# Recognition of a Chitinophaga YjbR protein by a helical minibinder

The target was the YjbR protein from Chitinophaga, possibly one domain of it: MNLDAYTYLQQVRAIALALPGVTEAPCHGTPGFWVHKKLLGRIKEDGETLAIRTQEREKWMEAAPDIFFITDHYQNYPMMLIHLAKVDQKDLAGLFLAAWKERAPKKLQQAYEEPAKKQKKS

The starting design was a minibinder of 90 residues: SEIEELFRILKEIEEQAKKEGQPLEKEYRDFEESLKALERSGDRRKAIRELSRVFVKHKYPFVDLGSQELSELFERFERVLKRLVEEAFQ

Backbone model:
């Protein structure tokens, strides 16, 4: 049931690094995921909690408060905490995509969106 | 064994960090303690979880402060850790 911090890191890597221009670099000494010098999310020191940029945290926290939450530190930031052991991978992918769309340069976003709009396959 | 290889790599990391003057004794001890617990553990999966947590927590201090040599040593460590995790949980 519970996995391990390295597996959670690999799950986050698979989602975040698939987005154009996203790189992995430290944020406060733990893994951070960035686009053009702007943070999308970071894994916290316990290896099991992700802090992610979002403008929709009330929606997520209302739907599943045992998965999505904040602490007092984050009240004034557009960030939300996620229990990686409990989060649905599709939800995590959607959260990273939304953060990326907010933070990525528009030229980068145009390249991503134009191929997706031109063609559907199976 | 993977545990013996991890101990060897960790000793190389400690020696390299000392040569470079890196103040990473706590990080080294945390890794060493986790490997010793894994070596002696009756609950292998719990010990591998602890090693994984220590790796995720401490990798970046070594990489940020270190050299290409330390980075390469941590890449070797990560490859062995990946096999251990896959064997235990997947």
């Amino acid at each position: 049931m519970n996995l391990d911090a390295y597996t959670y890191l690999q799950q986050v890597r698979a989602i975040a690094l698939a987005l154009p221009g996203v790189t992995e670099a430290p944020c406060h000494g733990t893994p951070g995921f960035w686009v053009h010098k702007k943070l999308l999310g970071r894994i916290k020191e316990d290896g099991e909690t992700l802090a992610i940029r979002t403008q929709e945290r009330e929606k997520w926290m209302e739907a599943a408060p045992d998965i999505f939450f904040i602490t007092d530190h984050y009240q004034n930031y557009p960030m939300m905490l996620i229990h990686l052991a409990k989060v649905d991978q599709k939800d995590l992918a959607g959260l990273f995509l939304a953060a990326w769309k907010e933070r990525a340069p528009k030229k980068l976003q145009q390249a991503y969106e134009e191929p997706a709009k031109k063609q559907k396959k199976s | 064994s993977e545990i013996e290889e991890l101990f060897r790599i960790l000793k190389e990391i400690e020696e390299q960090a000392k040569k470079e003057g890196q103040p990473l004794e706590k990080e080294y001890r945390d890794f060493e303690e986790s490997l010793k617990a894994l070596e002696r553990s009756g609950d292998r999966r719990k010990a591998i979880r602890e090693l994984s947590r220590v790796f995720v927590k401490h990798k970046y201090p070594f990489v940020d402060l270190g050299s290409q040599e330390l980075s390469e040593l941590f890449e070797r460590f990560e490859r062995v850790l990946k096999r251990l995790v896959e064997e235990a949980f997947q």

## The site

The binder lay across the target's N-terminal helix and the neighbouring strands and loops. Target Tyr6 was surrounded by Phe55 from binder helix 3 and by Glu78, Leu81 and Lys82 from helix 4. Target Asp4 accepted a hydrogen bond from binder Ser52 and touched binder Arg49, Val85 and Phe89. Beside them, target Ala5, Leu9, Pro26 and Pro31 offered nonpolar surface, bordered by the charges of Arg13, Glu24, Glu45 and Asp46.

All structures and binding effects described here were predicted by computation, and none was measured. Each trial was built on, and compared with, the best design up to that point, called the current lead.

## The rim and centre of the binder's helical face

In the first trial, Lys59→His was predicted to enhance affinity. Lys59, on binder helix 3, had held its positive charge close to that of target Arg13. Histidine made only glancing contact with target Leu9, Arg13, Glu24 and Pro31, so its largely neutral ring probably helped by relieving repulsion. Binder Ser52 also gained hydrogen bonds to the backbone of target Ala5 and Tyr6. This variant became the current lead.

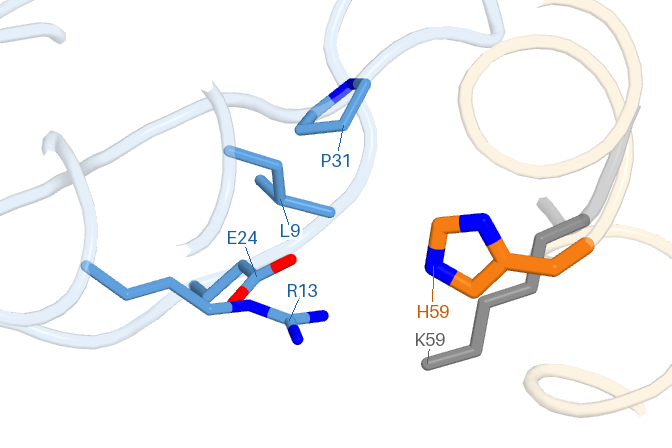
Lys59→His beside target Leu9, Arg13, Glu24 and Pro31, with the old side chain in gray, the new one in orange and target residues in blue. In every panel, a dashed line is a polar contact in that particular model; the text follows the consensus of the predictions, so the two can differ.

Phe89→Leu seemed to hurt modelled binding severely and was dropped. Phe89, near the end of binder helix 4, had rested against target Asp4, and with leucine the binder could no longer be placed reliably on the target. Both residues are hydrophobic, which suggested that the reach or flat face of the ring mattered.

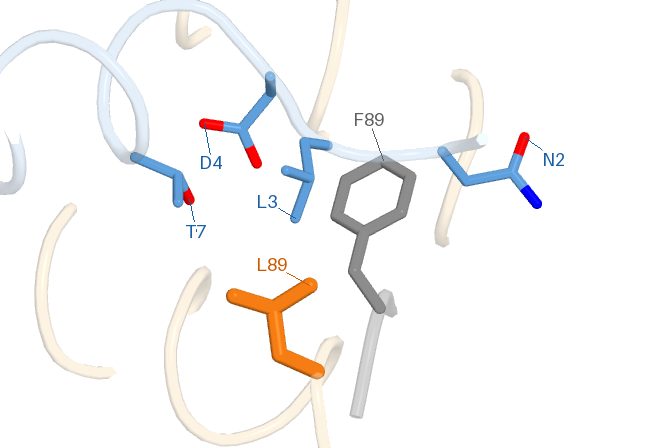
Phe89→Leu beside target Asn2, Leu3, Asp4 and Thr7.

In the Phe55→Met variant, the binder's predicted hold was much weaker, and the current lead stood. Phe55 had lain against target Tyr6, whereas methionine yielded no well-defined complex. A flexible thioether chain was probably a poor substitute for a rigid aromatic neighbour to the tyrosine ring.

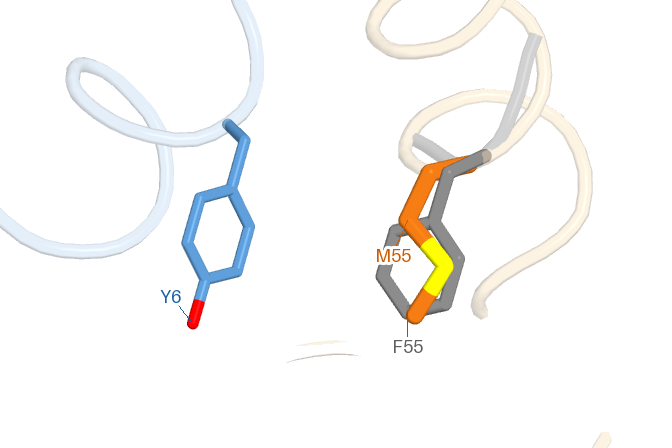
Phe55→Met beside target Tyr6.

Arg53→Glu sharply lowered computed binding and was not kept. From helix 3, the arginine had touched Asp46 in an acidic loop of the target. Glutamate left the binder's position uncertain, plausibly because it brought a negative charge to a surface that was already negative.

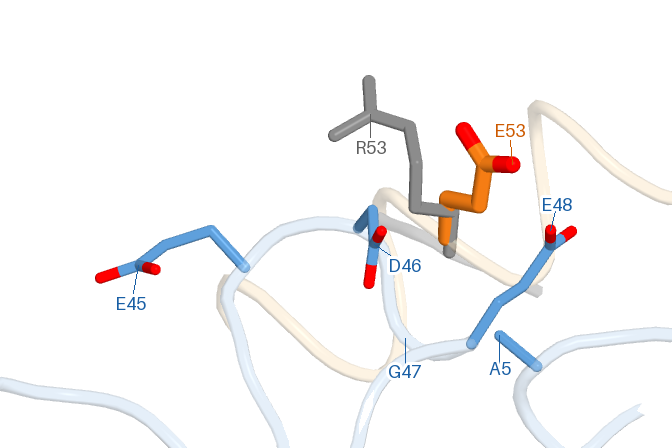
Arg53→Glu near target Ala5 and the Glu45–Glu48 segment.

For Val56→Tyr, predicted affinity was far lower than for the current lead. Binder Val56 had nestled among target Ala5, Leu9 and Pro31, at the centre of the interface. No dependable arrangement emerged with tyrosine, whose ring was probably too large for this nonpolar space. Valine stayed.

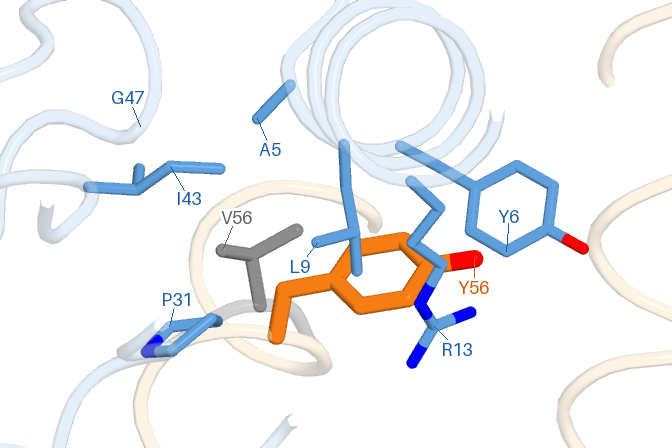
Val56→Tyr laid onto the earlier design's pose, among target residues including Ala5, Leu9, Pro31 and Ile43.

The double replacement Phe55→Ile/Leu81→Ala was predicted to reduce affinity greatly and was discarded. Both original residues had pressed against target Tyr6, from helices 3 and 4 respectively, and the variant had no clear binding mode. Shrinking both may have left the tyrosine poorly covered, although the trial could not apportion the loss.

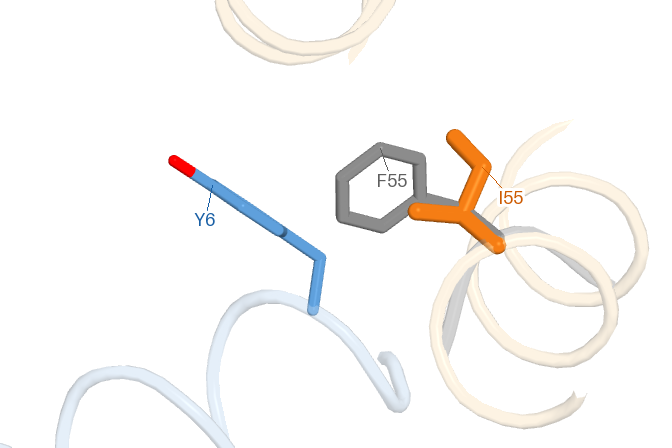
Phe55→Ile laid onto the earlier design's pose, beside target Tyr6.

Arg53→Trp/Lys82→Val appeared to hurt computed binding badly, and neither replacement was retained. Binder Arg53 had met target Asp46, while Lys82 had lain alongside target Tyr6. The new complex was too uncertain to interpret. Losing positive charge near the acidic loop, adding a bulky indole and shortening a neighbour of the tyrosine were all possible causes.

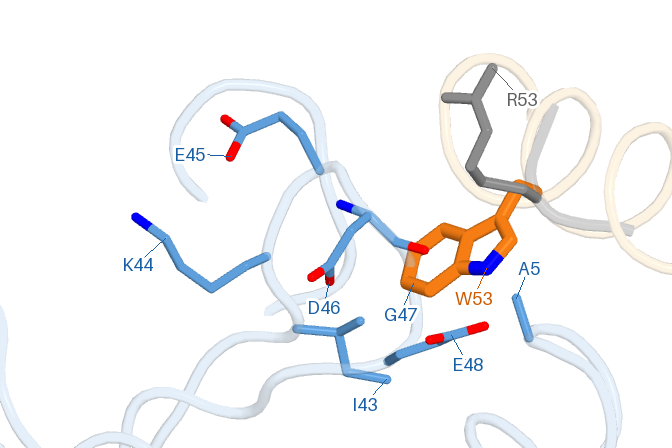
Arg53→Trp laid onto the earlier design's pose, near target Ala5 and the Ile43–Glu48 segment.

## The target's proline patch and binder helix 4

With Tyr60→Met, the binder's predicted hold was much stronger. Tyr60, on helix 3, had formed a hydrogen bond with target Glu24 and packed against that residue, Pro26, Thr30 and Pro31. Methionine gave up Glu24, kept the other contacts and added target Ala25. Its pliable, nonpolar chain probably followed the proline rings more closely, while a hydrogen bond in competition with water may have been worth little. Met60 joined His59 in the current lead.

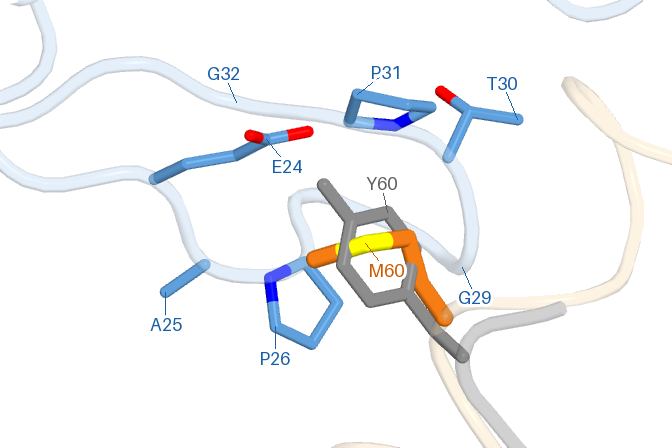
Tyr60→Met beside target residues including Glu24, Ala25, Pro26, Thr30 and Pro31.

Leu81→Lys/Val85→Gln lowered predicted binding steeply and was set aside. These helix 4 residues had supplied nonpolar contacts to target Tyr6 and Asp4, respectively, and without them the binder found no settled position. Charged and polar groups are costly to withdraw from water, which could explain the loss at either site.

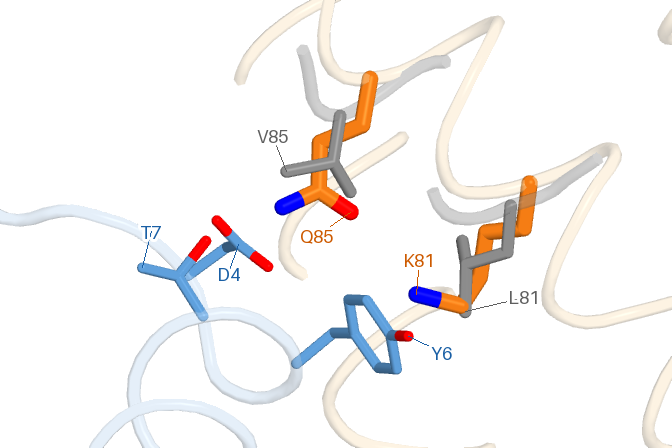
Leu81→Lys/Val85→Gln laid onto the earlier design's pose, near target Asp4, Tyr6 and Thr7.

The expected affinity of Lys57→Asn/Met60→His was far below that of the current lead, which was retained. Binder Lys57 had touched target Glu45, and Met60 had covered the proline patch. No trustworthy contacts could be assigned to their replacements. The loss may have reflected a missing positive charge beside the glutamate, a polar ring on largely nonpolar surface, or both.

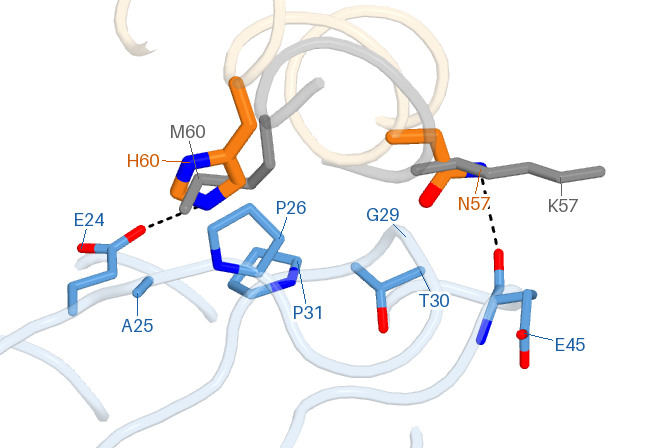
Lys57→Asn/Met60→His with target residues including Ala25, Pro26, Pro31 and Glu45.

Met60→Val/Leu81→Phe was modelled as a strongly affinity-reducing change and was not adopted. Binder Val60 still touched target Pro26, Thr30 and Pro31, exchanging Ala25 for Gly29. Phe81 still met target Tyr6, but binder Val85 lost contact with target Asp4. The short, branched valine may have fitted less closely, or the larger phenylalanine may have displaced helix 4. These modest contact changes did not fully explain so large a loss.

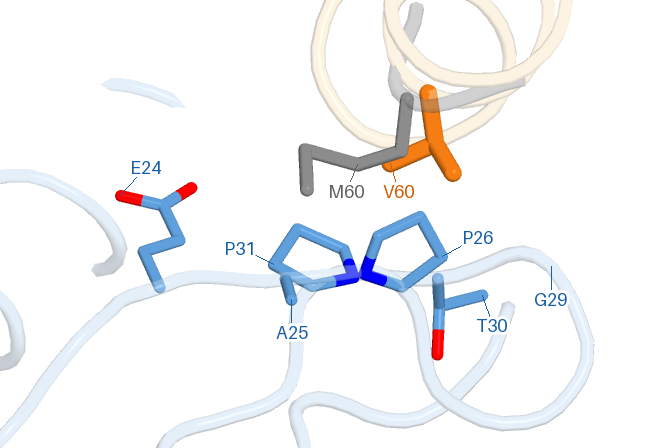
Met60→Val beside target residues including Ala25, Pro26, Gly29, Thr30 and Pro31.

## Around target Asp46, Asp4 and Tyr6

Arg53→Lys seemed roughly binding-neutral in the prediction, so the current lead kept its arginine. Lysine preserved the contact with target Asp46, although binder Ser52 lost its hydrogen bonds to the backbone of target Ala5 and Tyr6. Taken with the glutamate and tryptophan variants, this suggested that position 53 needed a long, positively charged chain more than it needed arginine's particular guanidinium group.

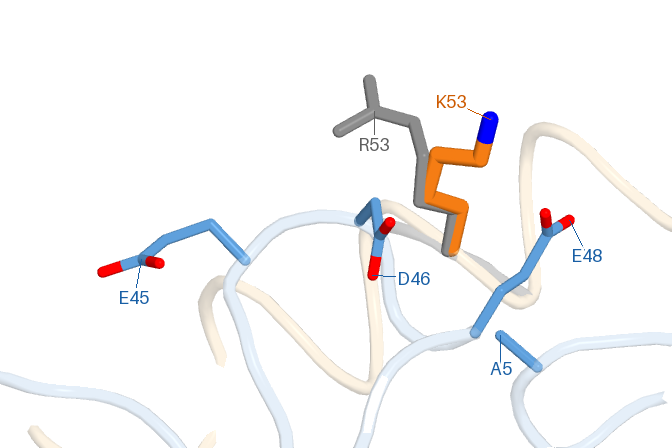
Arg53→Lys near target Ala5, Glu45, Asp46 and Glu48.

In the Ser52→Lys variant, the computed hold on the target was far weaker, and serine was kept. Binder Ser52 had sat against the start of the target helix, hydrogen bonding to Asp4 and to the backbone of Ala5 and Tyr6. Lysine gave no credible complex. A small hydroxyl suits the exposed backbone at the start of a helix, where a long cationic chain probably had no room.

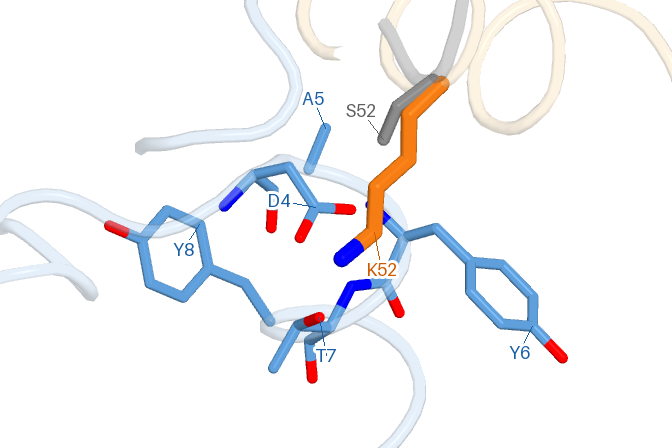
Ser52→Lys laid onto the earlier design's pose, against target Asp4 through Tyr8.

On its own, Leu81→Ala greatly lowered predicted binding and was rejected. Leucine had flanked target Tyr6, and trimming it to a methyl group left the binder without a reliable placement. Its bulk probably supported the tyrosine, the binder's own helix packing, or both. This replacement could therefore have accounted for the earlier Phe55→Ile/Leu81→Ala result, leaving the effect of isoleucine unknown.

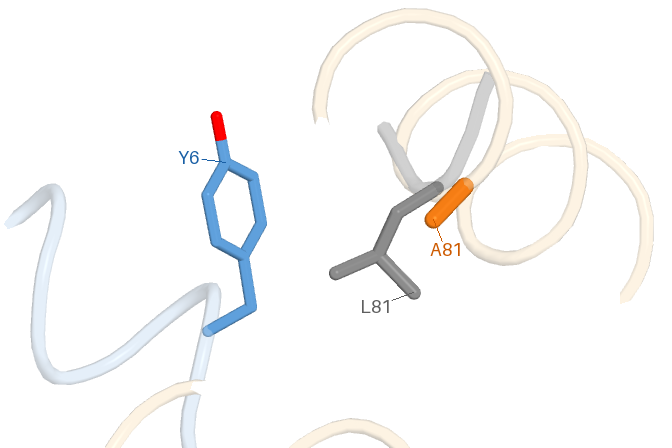
Leu81→Ala laid onto the earlier design's pose, beside target Tyr6.

## Along binder helices 3 and 4

For Asp64→Ser/Phe74→Met, predicted affinity was higher than for the current lead, and both replacements were carried forward. On helix 3, serine touched target Pro26 as aspartate had. Position 74, on helix 4, made no persistent target contact with either side chain, and binder Ser52 lost its hydrogen bonds to the target backbone. The contacts thus offered no clear explanation. Removing a charge beside the proline may have helped, as may altered packing within the binder, but neither replacement was tested alone.

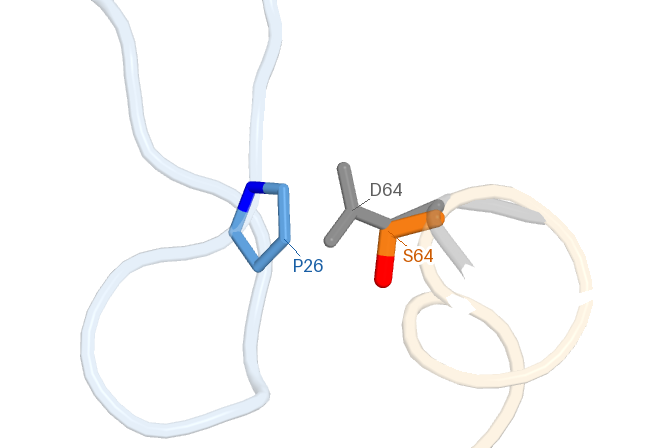
Asp64→Ser beside target Pro26.

Phe55→Tyr/Val56→Ala was computed to reduce affinity severely and went no further. Binder Phe55 had adjoined target Tyr6, and Val56 had met target Ala5, Leu9 and Pro31. The variant's position on the target remained unresolved. Alanine may have underfilled the space occupied by valine, or the added hydroxyl at position 55 may have lacked room or a partner.

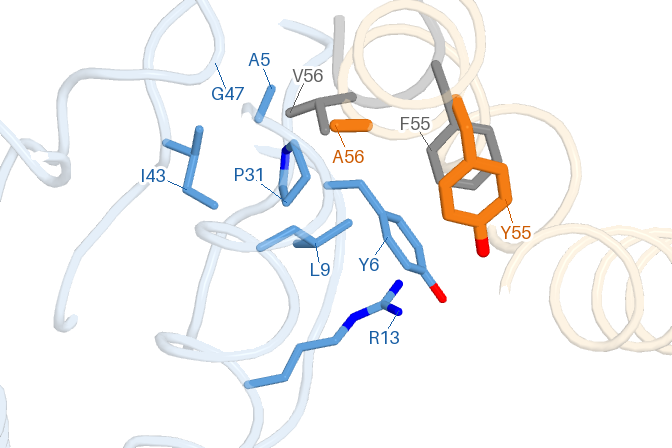
Phe55→Tyr/Val56→Ala among target residues including Ala5, Tyr6, Leu9 and Pro31.

Lys57→Leu/Leu81→Gln seemed to hurt predicted binding, and the current lead was unchanged. Binder Leu57 still touched target Glu45, and Gln81 still touched target Tyr6. Elsewhere in the binder, Ser52 regained a hydrogen bond to the backbone of target Ala5, Val56 reached target Tyr6, and Met60 lost target Thr30. The cost could have come from removing a charge near the glutamate or adding polarity beside the tyrosine. It was milder than in the other trials involving position 81, perhaps because glutamine is uncharged and close to leucine in size.

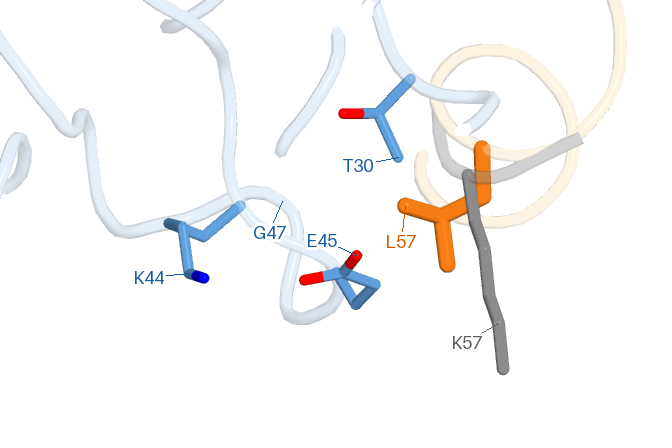
Lys57→Leu near target Thr30, Lys44, Glu45 and Gly47.

With Val56→Asp, the binder's modelled hold was much weaker, and the replacement was dropped. Valine's contacts with target Ala5, Leu9 and Pro31 gave way to an ill-defined complex. Aspartate is similar in size to valine, so the likely penalty was the burial of a carboxylate against nonpolar surface.

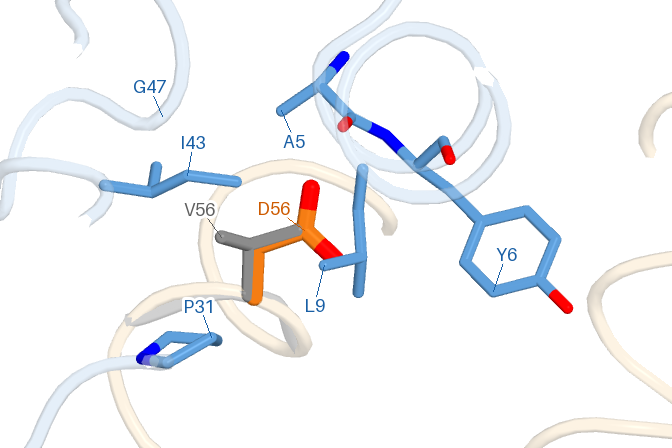
Val56→Asp laid onto the earlier design's pose, among target residues including Ala5, Leu9, Pro31 and Ile43.

## The interface as a whole

The best design carried Lys59→His/Tyr60→Met/Asp64→Ser/Phe74→Met. Its interface was modelled with confidence, and its predicted binding was far better than that of the starting design.

Its sequence was: SEIEELFRILKEIEEQAKKEGQPLEKEYRDFEESLKALERSGDRRKAIRELSRVFVKHHMPFVSLGSQELSELMERFERVLKRLVEEAFQ

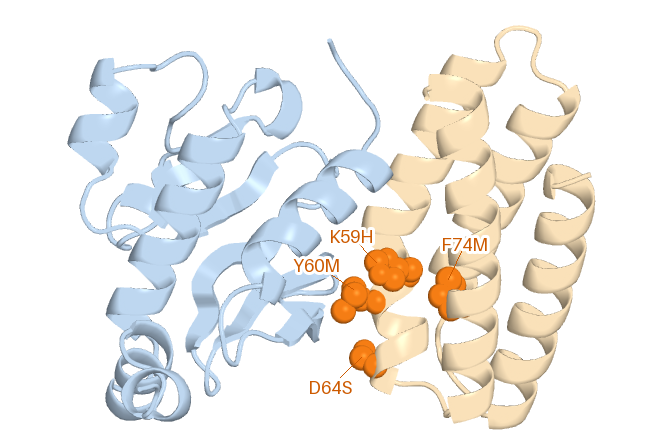
The whole final complex, with the target in pale blue, the binder in pale orange and the side chains that differ from the start as orange spheres.

The predictions favored a close enclosure of target Tyr6, with an aromatic phenylalanine at binder position 55 and a medium-sized aliphatic leucine at 81. Binder Lys82 and Glu78 completed it, the latter hydrogen bonding to the tyrosine and forming a salt bridge with target Arg13, though Glu78 was never varied. Around target Asp4, they favored a small hydrogen-bonding serine at 52 and a phenylalanine at 89, accompanied by binder Arg49 and Val85.

On the adjoining nonpolar surface, the preferred binder residues were a compact valine at 56 and a flexible methionine at 60, the latter giving the largest predicted gain. At the rim, the predictions favored arginine or lysine at 53, facing the acidic loop, and histidine over lysine at 59, near target Arg13. Binder Ser64 and Met74 were supported only as a pair.

The changes to avoid, on this computed evidence, were a long charged chain at 52, a negative charge at 53, bulk or negative charge at 56, loss of the ring at 55 or 89, and truncation at 81. Hydrogen bonds alone were a poor guide, since predicted binding sometimes improved as they disappeared. Shape and local charge appeared to matter more.